Tuning a minibinder against a bacterial glutaredoxin family protein

The target was a bacterial protein of the glutaredoxin family. Its binding site was a largely hydrophobic surface of helices and loops, with positively charged side chains around it.

Target sequence: MQLQFILKLLHSGLMPDPRHVLLYTRKGCHLCEIVKESLVKLERRGLFRWQEVDVDADDQLRRQFTDEVPVVFIDGRKAFKYRMDEREFLRKLAI

Starting sequence of the 94-residue minibinder: NIEDYEKIASAKEGNAEVEIWANESGTDVDLAFFVELNGEIFLVPFKMKLSKKQVKKLKKLMKKWAKELAKAKSEEELEEEFEKIFEELKELLQ

Folding the sequences together gives this model.
């Protein structure tokens, strides 16, 4: 339903550029899976693109994040740590 | 950045709660409509360039829009109201 309106916004030139979200995770992290499920659900609204980054794939990331995952960044700014409320995510995404 | 946005209008009626936020920087205006209806959250952003005369008119429209959006009882009604808002925005930009 929102897709039809979003398509009109795209043709009008009134729509802002999609935001870019990074989710830092590690394998076996239950809280990380909960946040990922939220992002998968919300992604369908077409307001952002996102990718998952495994902190254990890089020694620098492992040192930087240690055991403090999940972490969500929106356009390079840290937005959430451990838990992500969907209402607040949408507010931070827009504003 | 949320610190640069100002909430211009809000309304609450029945199962709907509406907030409209704006960030004005020079001629650039960013709007964020934040609507909660029946436990579901809708975000509708707009980005545009407006003159000072158009911004003054926009602020009056936002107050009207918040009240109208708050009357929506379904996602279909909400979409219908946003279609009207979109047409009014196009008129404002002429």
């Amino acid at each position: 339903m929102q897709l039809q309106f979003i398509l009109k916004l795209l043709h009008s030139g009134l729509m802002p550029d999609p935001r870019h979200v990074l989710l830092y995770t590690r394998k076996g992290c239950h809280l990380c899976e909960i946040v990922k499920e939220s992002l998968v659900k919300l992604e369908r609204r077409g307001l952002f693109r996102w990718q998952e980054v495994d902190v254990d794939a890089d020694d620098q990331l492992r040192r930087q994040f240690t055991d403090e995952v999940p972490v969500v960044f929106i356009d390079g700014r840290k937005a959430f740590k451990y838990r992500m409320d969907e209402r607040e995510f949408l507010r931070k995404l827009a504003i | 950045n949320i610190e640069d946005y100002e909430k211009i209008a809000s309304a609450k009626e029945g199962n709907a709660e509406v907030e409209i936020w704006a960030n004005e920087s020079g001629t650039d205006v960013d709007l964020a409509f934040f609507v909660e209806l029946n436990g579901e959250i809708f975000l509708v952003p707009f980005k545009m360039k407006l003159s000072k005369k158009q911004v003054k008119k926009l602020k009056k429209l936002m107050k009207k829009w918040a009240k109208e959006l708050a009357k929506a009882k379904s996602e279909e009604e909400l979409e219908e109201e946003f279609e009207k808002i979109f047409e009014e925005l196009k008129e404002l930009l002429q």

All structures and outcomes here were computed, and none was confirmed by experiment.

In the starting model, the binder's fourth strand ran across the site, from target R45 and L90 to target L14 and P16. Its second and third strands faced target R87, R91 and I95, while its second helix covered target M1, F5, K8 and L9. Each variant was made from the running best, initially this design, and compared with it.

The first variant combined the binder mutations E36K and F46Y, and it came out behind in the prediction. Binder E36, on the third strand, had formed a salt bridge with target R87, and binder F46, on the fourth, had rested against target L9. The variant could not be placed reliably on the target. Charge repulsion or a buried hydroxyl could have been responsible, and neither mutation was kept.

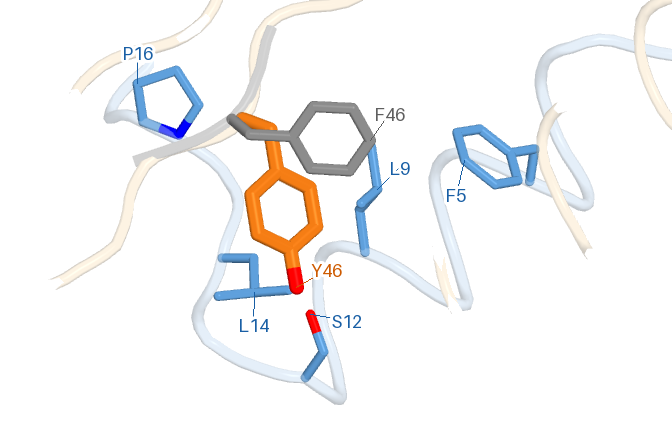
F46Y laid onto the earlier design's pose, with the old side chain in gray, the new one in orange and target F5, L9, S12, L14 and P16 in blue. Here and below, any dashes link polar atoms that lie close in one sampled model; a bond that most other predictions lack is treated as absent in the text.

K47W with E76D was predicted to diminish binding. Binder K47 had made a backbone-to-backbone hydrogen bond with target L14 and leaned on target P16, whereas binder E76 had no consistent partner. No dependable arrangement emerged for the variant, perhaps because tryptophan was too bulky beside that target loop. Both mutations were dropped.

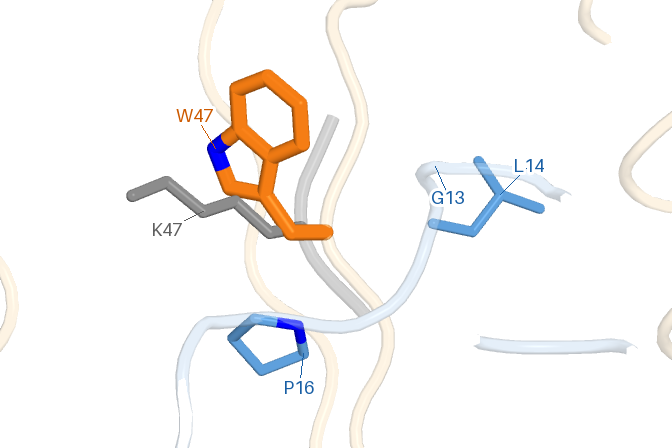
Binder K47W beside target G13, L14 and P16.

W21Y and F82M together left computed binding about the same. On the binder's second strand, tyrosine preserved the contact with target I95 and replaced packing against target R91 with a hydrogen bond. On its second helix, methionine met target F5 as phenylalanine had. The salt bridge from binder E40 to target R45 disappeared. These changes may have offset one another, and the starting design remained the running best.

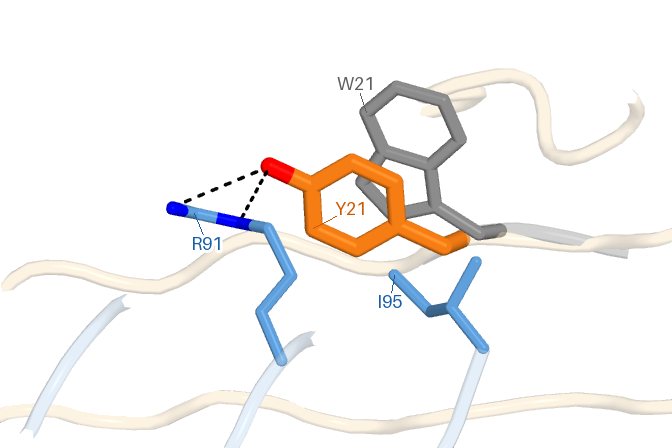
Binder W21Y with target R91 and I95.

Computed binding went down with A32V and F86Y. Binder A32 had only grazed target A94 and I95, but binder F86 had nestled among target F5, K8, L9, S12 and L14. A tyrosine hydroxyl may have been hard to accommodate there, although the variant's placement was too uncertain to tell, and the valine could also have contributed. The pair was discarded.

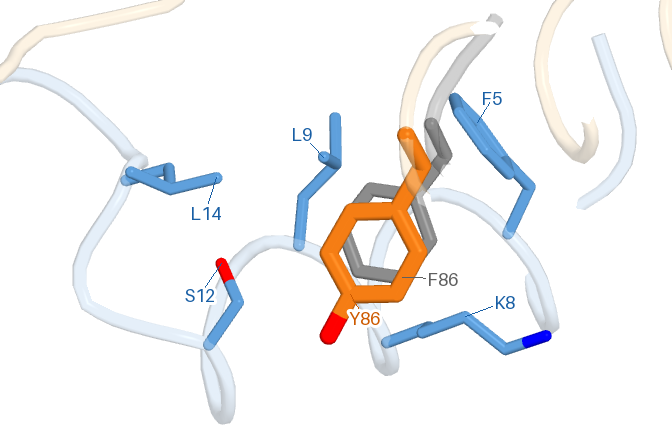
Binder F86Y among target F5, K8, L9, S12 and L14.

A variant carrying only L43F was predicted to bind more weakly and was set aside. Binder L43, on the fourth strand, had sat against target L47, L90 and A94. Phenylalanine gave no trustworthy model of the complex. Both side chains are hydrophobic, so the likely problem was the size and shape of the rigid ring.

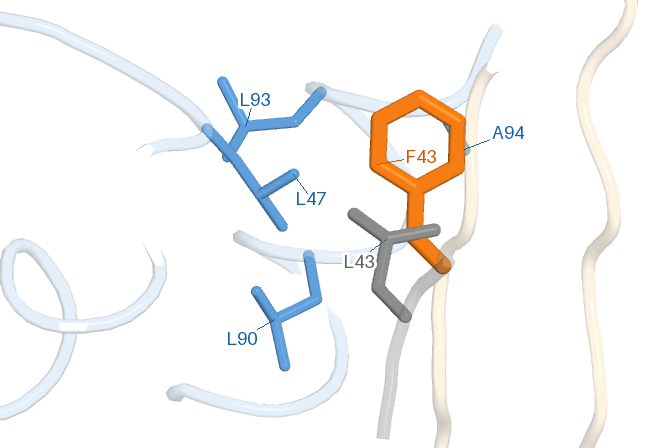
Binder L43F facing target L47, L90, L93 and A94.

L43P with E83N came out ahead in the prediction. The proline still touched target L47 and L90, while target A94 was now met by binder A32 and P45. Binder E17 also gained a salt bridge with target R91. In exchange, binder I2 and Y5 lost their hold on the target's C-terminal end, and binder position 83 gave up its salt bridge with target K8 and most of its contact with target F5. A compact proline may have let the sheet settle differently, though its effect could not be separated from the asparagine's. Both mutations entered the running best.

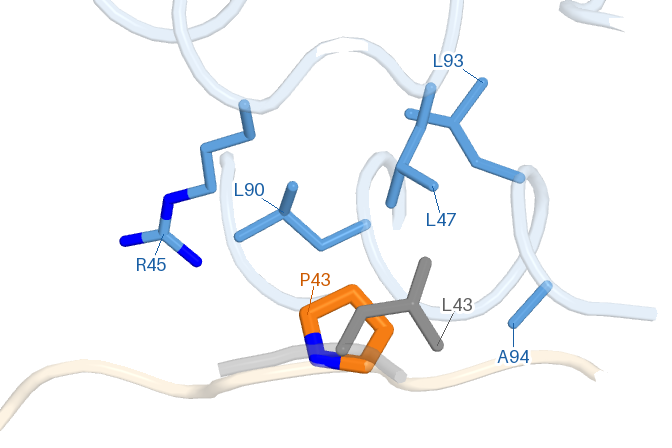
Binder L43P with target R45, L47, L90, L93 and A94.

With P43F and L78W, computed binding went down sharply. Binder P43 had contacted target L47 and L90, binder L78 had made no lasting contact, and the variant had no reliable bound position. The result agreed with the earlier phenylalanine at position 43, although the large tryptophan may have added trouble of its own. Neither was retained.

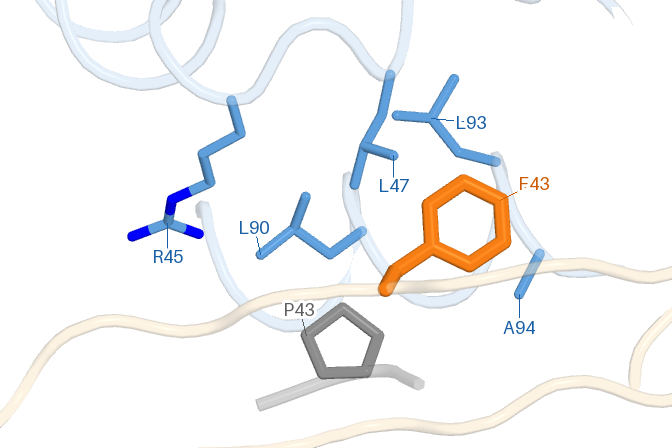
Binder P43F near target R45, L47, L90, L93 and A94.

K47R with F86L was predicted to boost binding, and this variant became the running best. Binder R47 preserved the backbone hydrogen bond to target L14 and the contact with target P16, despite lying near the similarly charged target R19. Binder F86 had by then been touching target S12 and L14, and the leucine met target K8 instead. Binder P45 picked up target M15, and binder N83 settled against target F5. The smaller leucine may have eased the fit of the helix, but the gain belonged to the pair.

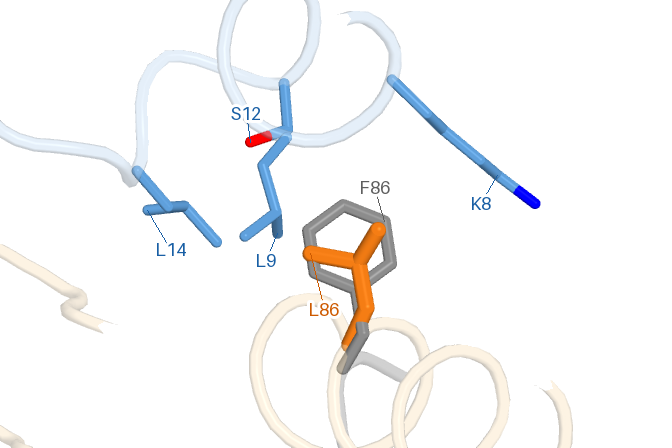
Binder F86L beside target K8, L9, S12 and L14.

E36Q alone came out far behind in the prediction, so the glutamate stayed. Binder E36 had paired with target R87, whereas glutamine found no regular partner, and binder P45 lost touch with target M15. Glutamine has nearly the shape of glutamate without its charge, which suggested that the salt bridge itself mattered.

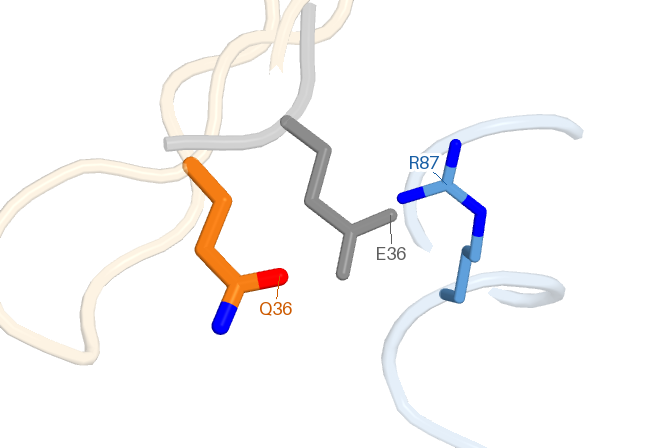
Binder E36Q with target R87.

The variant with I8V and P45E was predicted to bind much more weakly and was rejected. Binder I8, on the first strand, had no stable contact with the target, but binder P45 had lain among target M15, P16, L47 and A94. The new contacts could not be modelled with confidence. Burying a carboxylate among nonpolar groups is costly, making P45E the likelier cause.

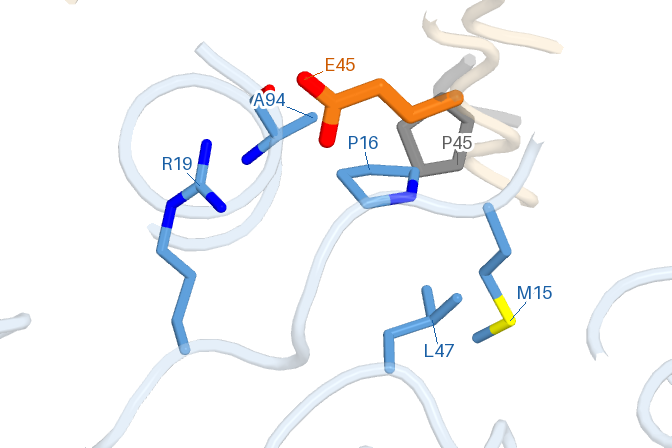
Binder P45E among target M15, P16, R19, L47 and A94.

P43Y with L93Y was predicted to diminish binding greatly, and neither was carried forward. Binder Y43 reached target L93 and A94 as well as L47 and L90, yet binder A32 and P45 both lost target A94, and P45 also lost target M15. Near the end of the binder's helix, Y93 no longer held target L14 as leucine had. The ring at position 43 may have gained its contacts at its neighbours' expense.

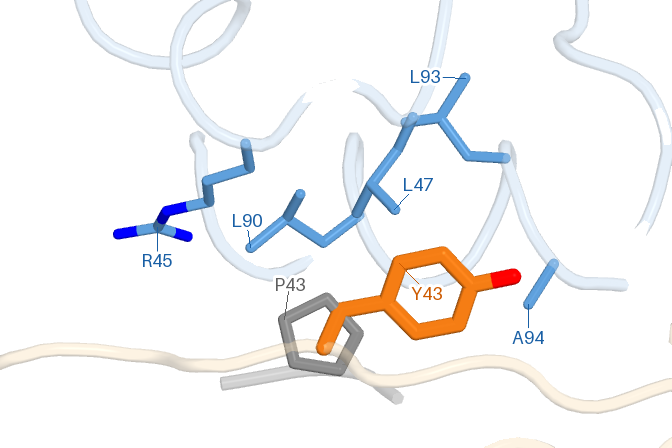
Binder P43Y facing target R45, L47, L90, L93 and A94.

E17L and P45M came out behind in the prediction and were dropped. Binder L17 could not maintain the glutamate's salt bridge with target R91, and binder M45 retained target P16, L47 and A94 but lost M15. Elsewhere, binder N1 gained a hydrogen bond to target R77, and binder N83 and L89 gained packing against target K8 and L14, respectively. These additions apparently did not make up for the losses.

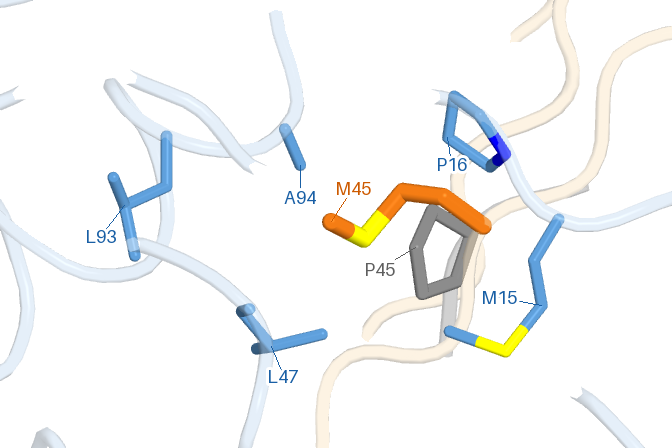
Binder P45M with target M15, P16, L47, L93 and A94.

Computed binding went up with F82L alone, which joined the running best. Binder F82 had touched target M1 and F5, and leucine kept only F5. Binder E75 also lost a hydrogen bond to the backbone of target M1. However, the backbone of binder P43 gained a hydrogen bond to target Q2, binder L86 met target F5, and binder L89 met target L14. The short, branched side chain plausibly let the surrounding surfaces fit together better. Methionine had shown no such benefit, though it came with W21Y in an earlier design.

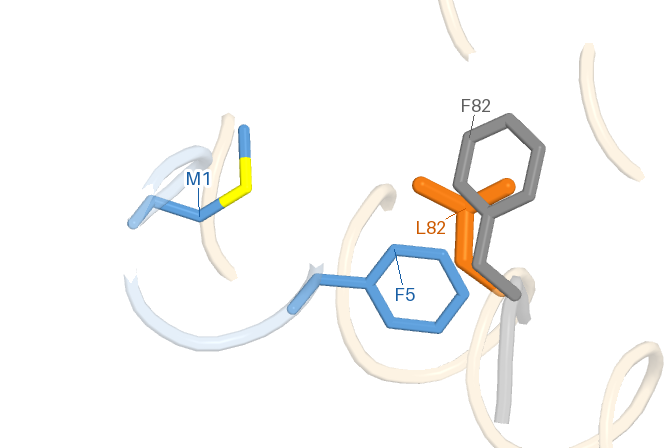
Binder F82L beside target M1 and F5.

F42L with L89F came out far behind in the prediction. Binder F42, on the fourth strand, had covered target M1 and Q2, and binder L89 had rested on target L14. Shrinking the former may have left a gap, and enlarging the latter may have caused crowding, but there was no credible complex to distinguish these possibilities. The running best was unchanged.

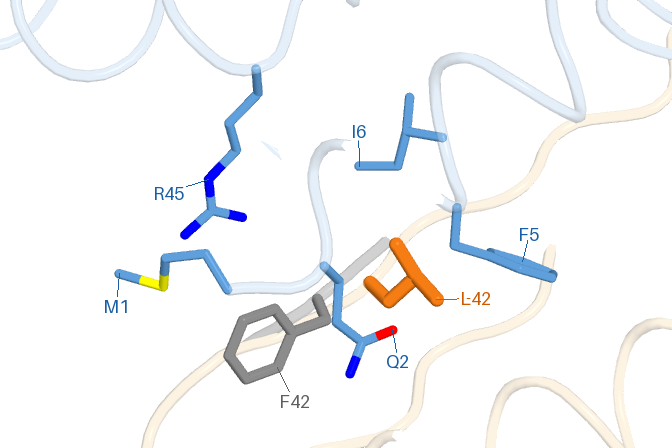
Binder F42L near target M1, Q2, F5, I6 and R45.

N1D and L86F sent computed binding steeply down and were discarded. Binder N1 had merely brushed target R77, while binder L86 had lain against target F5. The variant's position on the target was unresolved. Together with the earlier results, this suggested that leucine suited position 86 better than an aromatic ring, although that position was never mutated alone.

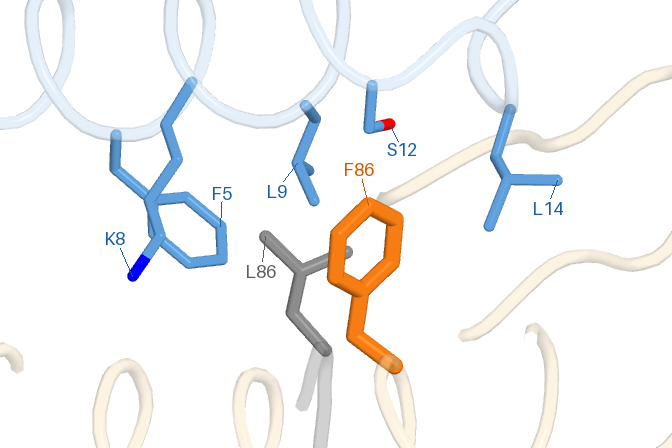
Binder L86F among target F5, K8, L9, S12 and L14.

F46Y, this time by itself, was predicted to weaken binding severely and was not kept. Binder F46 had contacted target L9, and with tyrosine no convincing bound arrangement was found. The only chemical difference was a hydroxyl, which probably had to shed water in a hydrophobic spot without gaining a hydrogen bond in return.

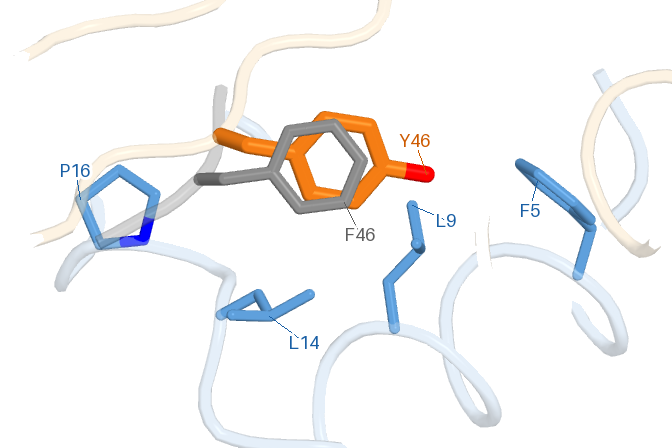
Binder F46Y with target F5, L9, L14 and P16.

The variant carrying A32K and K90V was predicted to bind far more weakly, leaving the running best as it was. Binder A32, on the third strand, had fitted against target A94, whereas binder K90 had only skimmed target S12 and L14. The variant could not be positioned with any certainty. A long, charged lysine probably suited the alanine's snug space poorly, though the valine could not be excluded as a cause.

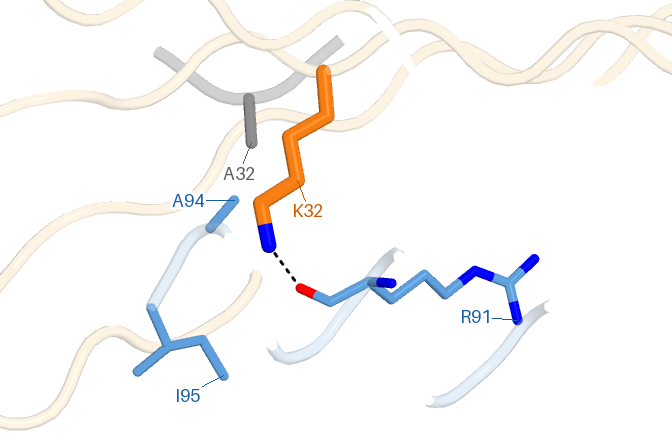
Binder A32K beside target R91, A94 and I95.

The best design overall carried L43P, K47R, F82L, E83N and F86L. It was predicted to bind far more tightly than the starting design, and its interface was modelled with confidence.

Final sequence: NIEDYEKIASAKEGNAEVEIWANESGTDVDLAFFVELNGEIFPVPFRMKLSKKQVKKLKKLMKKWAKELAKAKSEEELEEELNKILEELKELLQ

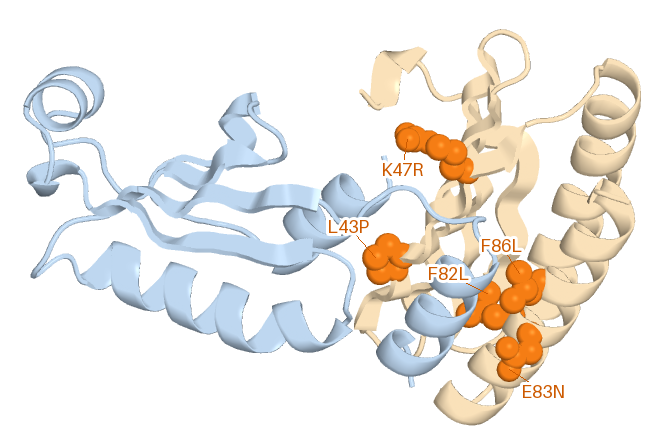
The whole final complex, with the target in pale blue, the binder in pale orange and side chains that differ from the start as orange spheres.

For this target, the predictions favored a closely fitted hydrophobic strand. Binder F42 covered target M1 and Q2, P43 met target L47 and L90, P45 lay among target M15, P16, L47 and A94, and F46 met target L9. Backbone hydrogen bonds from binder I41, P43 and R47 secured that strand, and the small binder A32 sat against target A94. Along the binder's helix, the predictions favored leucines, at 82 and 86 against target F5 and at 89 and 93 against target L14. Around this core, binder glutamates E19, E36 and E40 paired with target R91, R87 and R45, respectively.

The clearest computed preferences, from single mutations, were for a negative charge at binder position 36, phenylalanine over tyrosine at 46, leucine over phenylalanine at 82, and no phenylalanine at 43. Less directly, the predictions for paired mutations favored avoiding charged side chains at binder positions 32 and 45, tryptophan at 47, and aromatic rings at 43, 86, 89 and 93.